A glutamate on one helix of the target, a DUF1811 domain-containing protein from Bacillales, takes hydrogen bonds from consecutive residues in the starting nanobody's CDR2 loop. Around it lie more helical surface, including a neighboring phenylalanine and histidine, and a loop that meets CDR1. All structures and binding outcomes here come from computation, not measurement.

Target sequence: MRYSDMNEIELVKETERLRREAKRKVNEGKFHEVNVLEQKYYFAKSYLMNPEDIEPGTVYHVHGEAGIFKVNFVRGVMAWGYVNNQHPEVAFPIGRLYRPDWSDKGDCNE

Starting nanobody: QVQLQESGGGLVQAGGSLRLSCAASGSTFSGNTMGWYRQAPGKQREFVAISTILYEKEAGSVKGRFTISRDNAKNTVYLQMNSLEPEDTAVYYCNVDTSNNEYWGQGTQVTVSA

Folding the sequences together gives this model.
């Protein structure tokens, strides 16, 4: 079953299954296998999110990537944009995006 | 090409602390799994700690004394080493494992004197 065909309950169960499997592989020392499971986890997690919550023009960090990612547009669960303002344009599942930590508590200045 | 740079090694007395850092960089790098291994003279390289996107694990011999942490935005992994013992003396290597490739740093020497 494709993630796009799953309802919220099925997706939550799948993300939890992937998390548990990844933890099991870490505990078994099978670290290479963990990478694939974590990528699937974030892809499935993307289908639990509202793509409209990702704002074009906004800068995000990406789990597992260096640099900052500026979103150009979102199509489906994929955000397209530039890492460190450098070509080529690349895409990530929106579930891998998180906000940069430059917005400190009570110290953000515009 | 991926490049790994370890730092923070040195000489410390038993009971002391050190913090190792490893920054990963490269034009096409994705470093989802980063970790620390060590090798004492005449011994095999051994696992110390690993950080994945979701999980951390330390080897049993260092659990409670060593803590791995990670800054995902910078692809940098840290090893906080507390309550150091002479048996922790080794070259410490950063390791990055992707789905396609494995990368190793040049190593940083940690020496714990009695």
């Amino acid at each position: 079953m494709r993630y796009s065909d799953m309802n919220e309950i099925e997706l939550v169960k799948e993300t939890e299954r992937l998390r548990r499997e990844a933890k099991r592989k870490v505990n078994e020392g099978k670290f290479h296998e963990v990478n694939v499971l974590e990528q699937k986890y974030y892809f499935a997690k993307s289908y639990l999110m509202n793509p409209e919550d990702i704002e074009p023009g906004t800068v995000y960090h990406v789990h597992g990537e260096a640099g900052i990612f500026k979103v150009n547009f979102v199509r489906g669960v994929m955000a397209w944009g530039y890492v460190n303002n450098q070509h080529p344009e690349v895409a990530f599942p929106i579930g891998r995006l998180y906000r940069p930590d430059w917005s400190d508590k009570g110290d953000c200045n515009e | 090409q991926v490049q790994l740079q370890e730092s923070g090694g040195g000489l410390v007395q038993a009971g002391g602390s050190l913090r190792l850092s490893c920054a990963a960089s490269g034009s096409t790098f994705s470093g989802n799994t980063m970790g620390w291994y060590r090798q004492a003279p005449g011994k095999q390289r051994e696992f110390v700690a690993i950080s994945t996107i979701l999980y951390e694990k330390e080897a049993g011999s260092v659990k409670g004394r060593f803590t791995i942490s990670r800054d995902n935005a910078k692809n940098t992994v840290y090893l906080q080493m507390n309550s150091l013992e002479p048996e922790d003396t080794a070259v410490y290597y950063c390791n990055v494992d992707t789905s396609n490739n494995e990368y190793w740093g040049q190593g940083t020497q940690v020496t714990v004197s009695a």

Residues are numbered sequentially along each chain, not by an antibody scheme. Each variant is built on and compared with the template, the best design so far.

What does Ile53Met do in the binder's CDR2?

Prediction: The modelled interaction gets stronger. Methionine keeps isoleucine's backbone hydrogen bond to target Glu38 and its packing against Glu38, Tyr42, His63 and Gly64. It also reaches target Gln39, while binder Leu54 gains contact with Tyr42. The longer, unbranched chain probably fits this space better, and it joins the template.

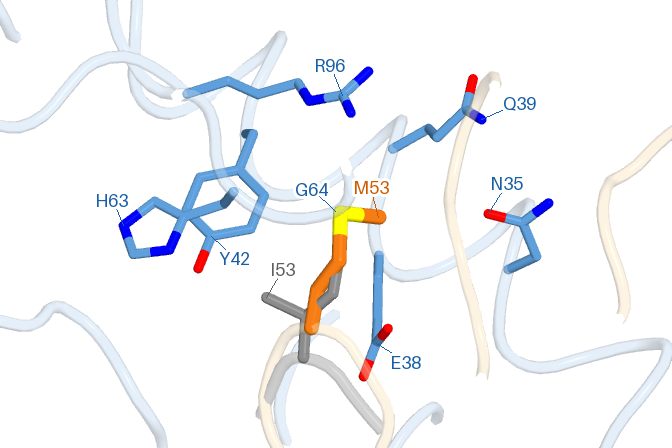
Ile53Met, with the old side chain gray, the new one orange, and target residues including Glu38, Gln39 and Tyr42 blue. Throughout, dashed lines are the polar contacts of just the one model drawn; the description keeps to bonds found in a majority of the models.

How does Ser30His fare in CDR1?

Prediction: Modelled binding is about the same. Serine only grazes target Glu65, whereas histidine hydrogen-bonds to it and rests against both Glu65 and Phe92. The added contacts bring no clear benefit, so serine stays.

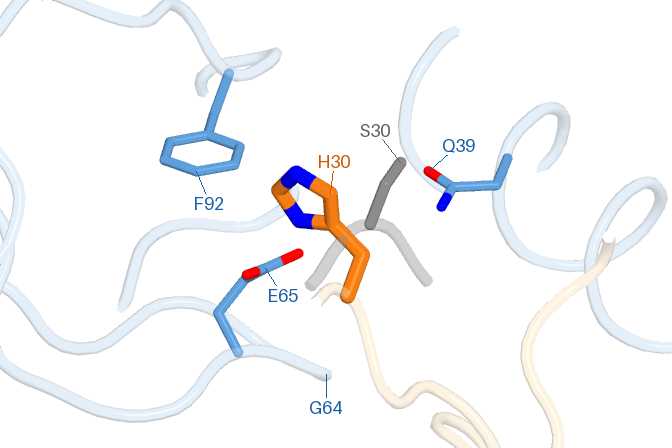
Ser30His beside target Glu65 and Phe92.

What if Glu56Asp shortens an acidic side chain in CDR2?

Prediction: Little change in binding is expected. Glutamate brushes target Lys105, and aspartate has no lasting contact, suggesting there is little here to lose. The template keeps glutamate.

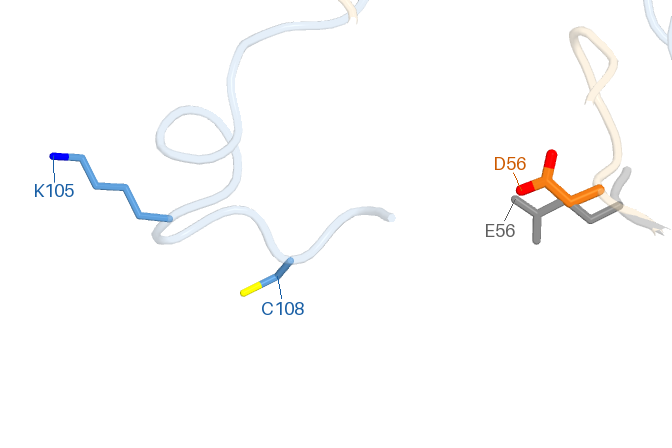
Glu56Asp with target Lys105 and Cys108.

What happens with Thr52Lys, also in CDR2?

Prediction: This substitution is predicted to impair binding severely. Threonine sits against target Val34 and hydrogen-bonds to Glu38, but the lysine variant cannot be placed reliably. A positive charge might seem a natural partner for glutamate, yet lysine is probably too long for this spot. Threonine remains.

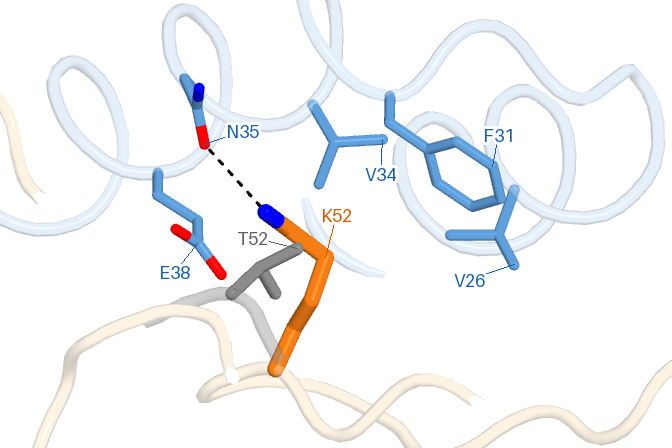
Thr52Lys near target Val34 and Glu38.

What comes of Leu54Gly, two residues along?

Prediction: The modelled interaction gets much weaker, and leucine is retained. It lies against target Glu38, Tyr41 and Tyr42, with its backbone bonded to Glu38. The variant has no dependable binding arrangement, plausibly because glycine both removes that hydrophobic packing and loosens the loop.

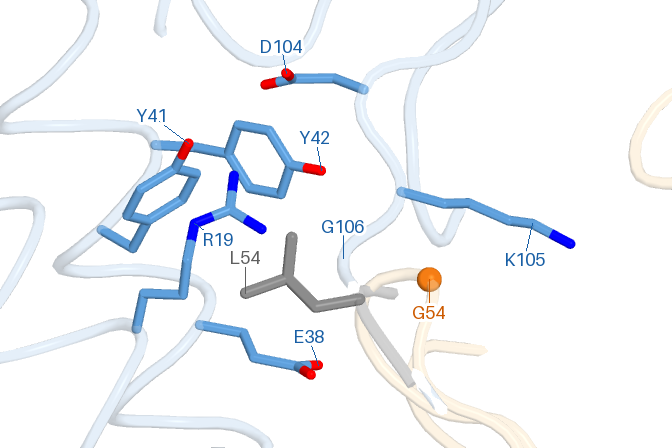
Leu54Gly, with the variant laid onto the earlier design's pose, near target Glu38, Tyr41 and Tyr42.

How does CDR2 respond to Ile50Trp?

Prediction: Tryptophan is predicted to impair binding. Both side chains contact target Phe31, so the contacts alone do not explain the loss. The bulky double ring may be harder to accommodate, and the template keeps isoleucine.

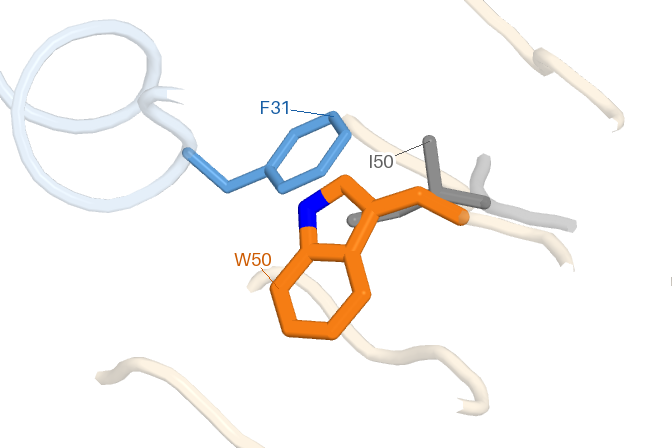
Ile50Trp next to target Phe31.

What is the effect of Thr33Pro in CDR1?

Prediction: It is predicted to improve binding. Threonine makes no consistent contact, while proline settles against target Phe31. New hydrogen bonds also link binder Ser30, Gly31 and Lys57 to target Gln39, Gly64 and Asn27, respectively. Proline's ring may both supply nonpolar surface and hold the loop in a useful shape. It is carried forward.

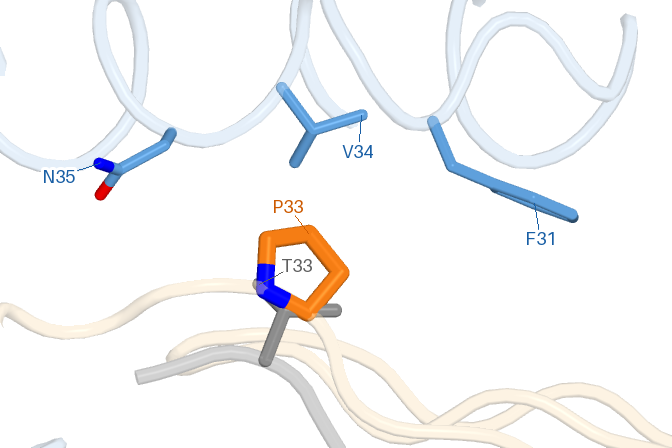
Thr33Pro with target Phe31, Val34 and Asn35.

With that proline in CDR1, how does Ser30His compare?

Prediction: The modelled interaction holds roughly steady. Serine's backbone now bonds to target Gln39 and Glu65. Histidine bonds to both as well and adds a backbone bond to Asn35, but without a clear advantage it is not adopted.

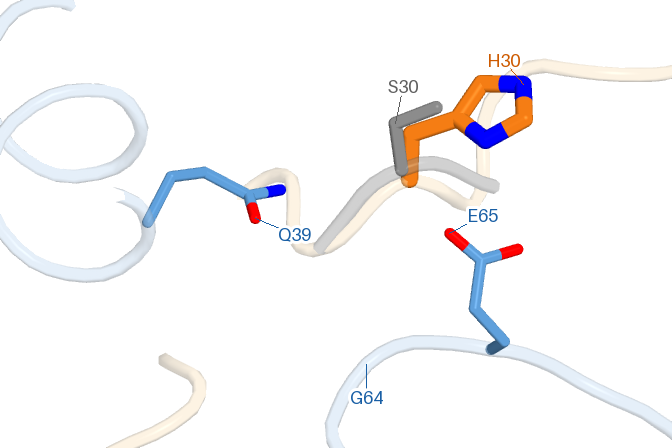
Ser30His near target Gln39, Gly64 and Glu65.

What does Tyr55Lys do in CDR2?

Prediction: A large loss of binding is predicted. Tyrosine hydrogen-bonds to the backbone of target Arg19 and lies along Arg19, Ala22, Lys23 and Val26. Lysine yields no trustworthy complex, perhaps because its charge is repelled by Arg19 and Lys23. Tyrosine stays.

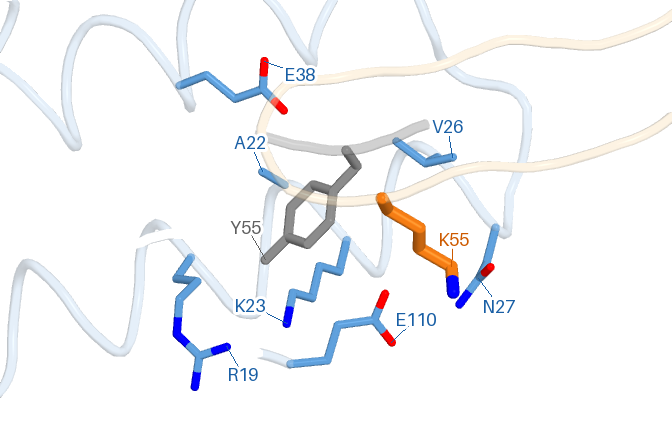
Tyr55Lys alongside target Arg19, Ala22, Lys23 and Val26.

What about Asp97Tyr in CDR3?

Prediction: The modelled interaction strengthens. Aspartate contacts only target His32, whereas tyrosine covers Phe31 too, and its ring probably suits this aromatic pair better than a short acid does. Binder Glu102 gains packing and a hydrogen bond with His32, and binder Pro33 reaches target Val34. Although binder Asn32 and Tyr55 lose their respective links to target Asn35 and Val26, Tyr97 enters the template.

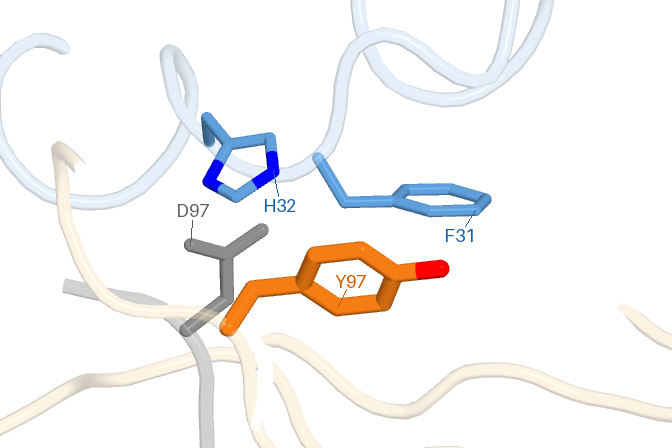
Asp97Tyr beside target Phe31 and His32.

How does Ser99Tyr fare in the same loop?

Prediction: Computed binding hardly moves. Like serine, tyrosine only skims target His32, so the ring apparently finds little to engage. Binder Asn32 and Tyr55 regain the contacts just lost, but the template is unchanged.

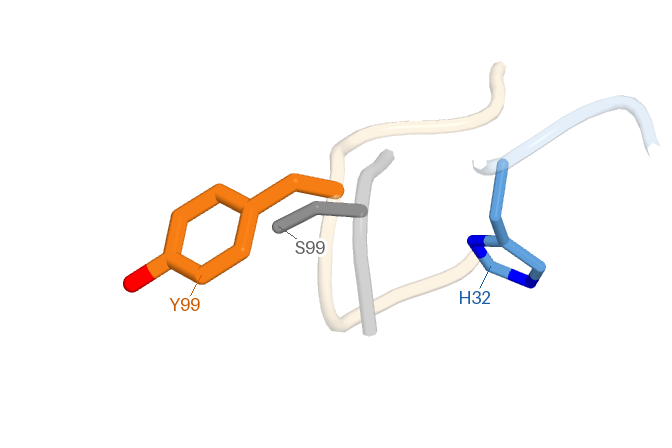
Ser99Tyr near target His32.

What does Ser30His in CDR1 do on this template?

Prediction: Again, modelled binding stays level. Both residues hydrogen-bond to target Glu65 and, through the backbone, to Asn35. Histidine adds packing against Glu65 and a backbone bond to Gln39, yet seems to do much the same job. Serine is kept.

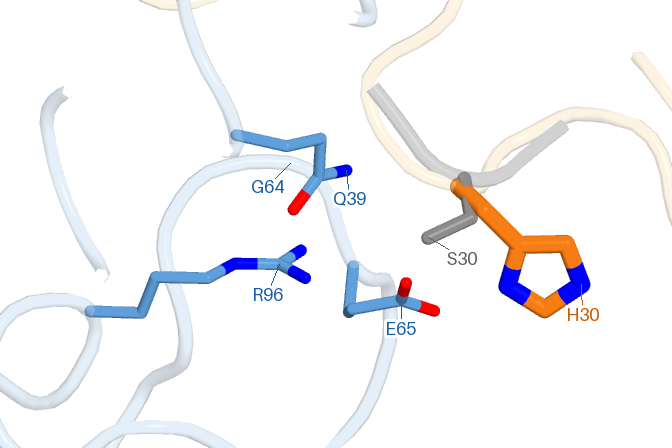
Ser30His with target Gln39, Gly64, Glu65 and Arg96.

What does Ile50Val change in CDR2?

Prediction: The modelled interaction is about as strong as before. Valine rests against target Phe31 just as isoleucine does, so a compact nonpolar side chain appears sufficient here. The template keeps isoleucine.

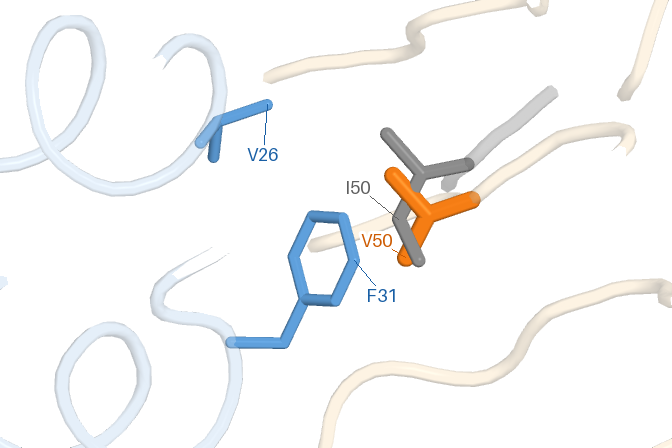
Ile50Val beside target Val26 and Phe31.

What follows when Gly31Ala adds a methyl group in CDR1?

Prediction: The substitution is predicted to impair binding and is dropped. Alanine preserves glycine's backbone bond to target Gly64 and also presses against that residue, while binder Ser30 loses its bond to target Asn35. Even a methyl group may nudge the loop where the two backbones meet.

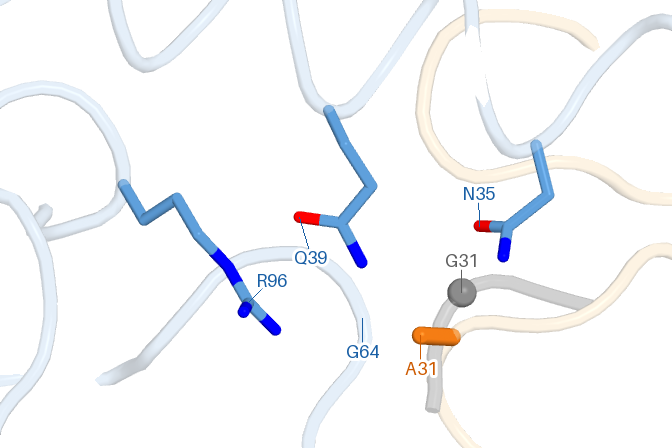
Gly31Ala near target Asn35, Gln39 and Gly64.

Back in CDR2, what does Thr52Leu do?

Prediction: The modelled interaction becomes far weaker, with no reliable placement of the variant. Leucine could in principle pack against target Val34, but it is larger and lacks the hydroxyl that bonds to Glu38. Together with the lysine result, this suggests a need for a small polar residue. Threonine is retained.

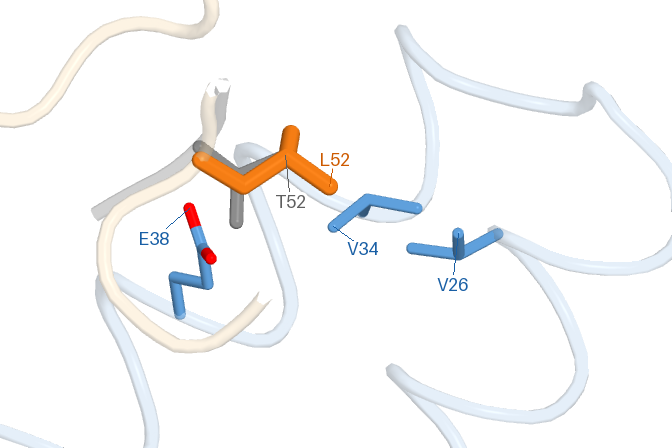
Thr52Leu with target Val26, Val34 and Glu38.

How does CDR1 take Ser30Ala?

Prediction: Binding is expected to weaken. Alanine still touches target Glu65, but serine's hydrogen bonds to Glu65 and Asn35 disappear. Since histidine is tolerated, the position seems to prefer a side chain capable of hydrogen bonding. Serine remains.

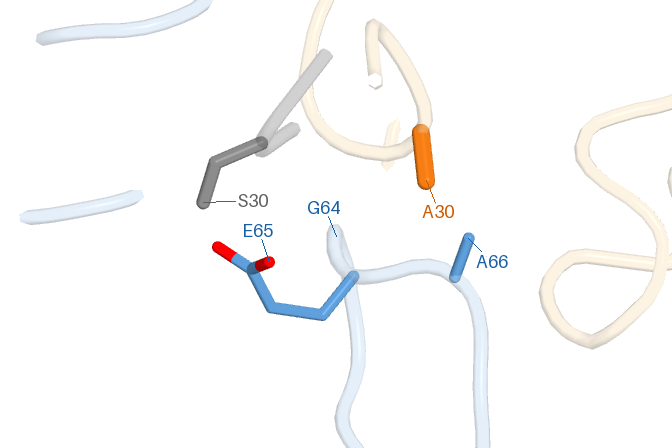
Ser30Ala, with the old binder laid onto the new pose, near target Gly64, Glu65 and Ala66.

What is the effect of Tyr55Ser in CDR2?

Prediction: Computed binding is essentially unchanged, and tyrosine stays. Serine gives up the hydrogen bond to target Arg19 and the packing against Ala22 and Lys23, making only glancing contact with Lys23, Val26 and Glu38. The ring therefore seems dispensable, which suggests that the earlier lysine result owes more to added charge than to lost packing.

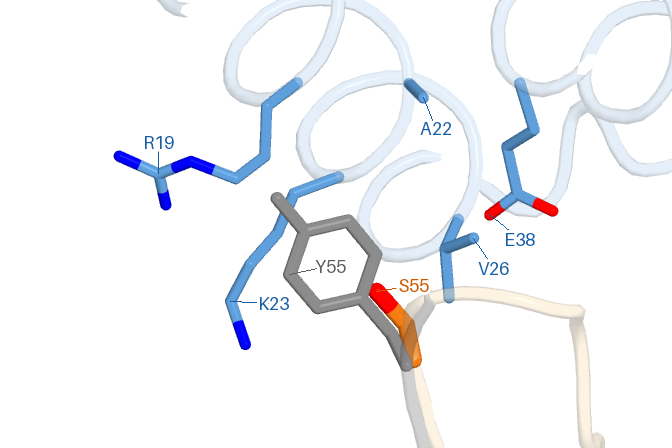
Tyr55Ser alongside target Arg19, Ala22, Lys23 and Val26.

The best design overall is Thr33Pro + Ile53Met + Asp97Tyr. It is predicted to bind far better than the starting nanobody, and its interface is modelled with confidence.

Final nanobody: QVQLQESGGGLVQAGGSLRLSCAASGSTFSGNPMGWYRQAPGKQREFVAISTMLYEKEAGSVKGRFTISRDNAKNTVYLQMNSLEPEDTAVYYCNVYTSNNEYWGQGTQVTVSA

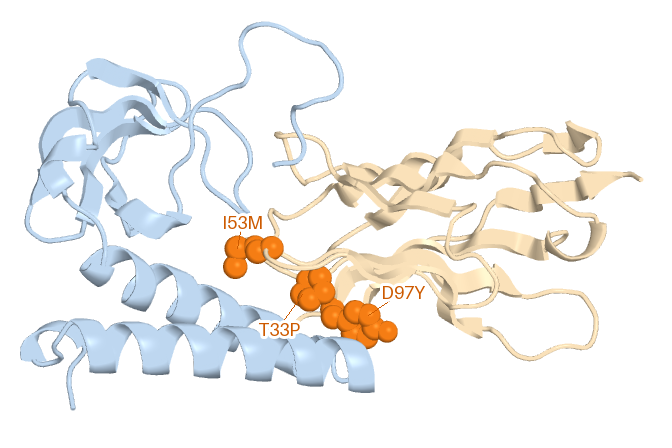
The whole final complex, with the target pale blue, the binder pale orange and the side chains that differ from the start as orange spheres.

The predictions favor a binder whose CDR2 is anchored on target Glu38. That means a small polar threonine at binder position 52, a long, flexible methionine at 53, and a hydrophobic leucine at 54 against target Tyr41 and Tyr42. Around target Phe31, His32 and Val34, they favor an aromatic tyrosine at binder position 97, proline at 33 and a compact isoleucine or valine at 50. Where CDR1 meets target Gly64 and Glu65, they prefer a hydrogen-bonding serine or histidine at binder position 30 and glycine at 31.

The largest predicted losses come from lysine or leucine at binder position 52, glycine at 54 and lysine at 55, so these are the first things to avoid, followed by tryptophan at 50 and alanine at 30 or 31. Serine at 55, aspartate at 56 and tyrosine at 99 leave modelled binding about level, suggesting some freedom at those positions.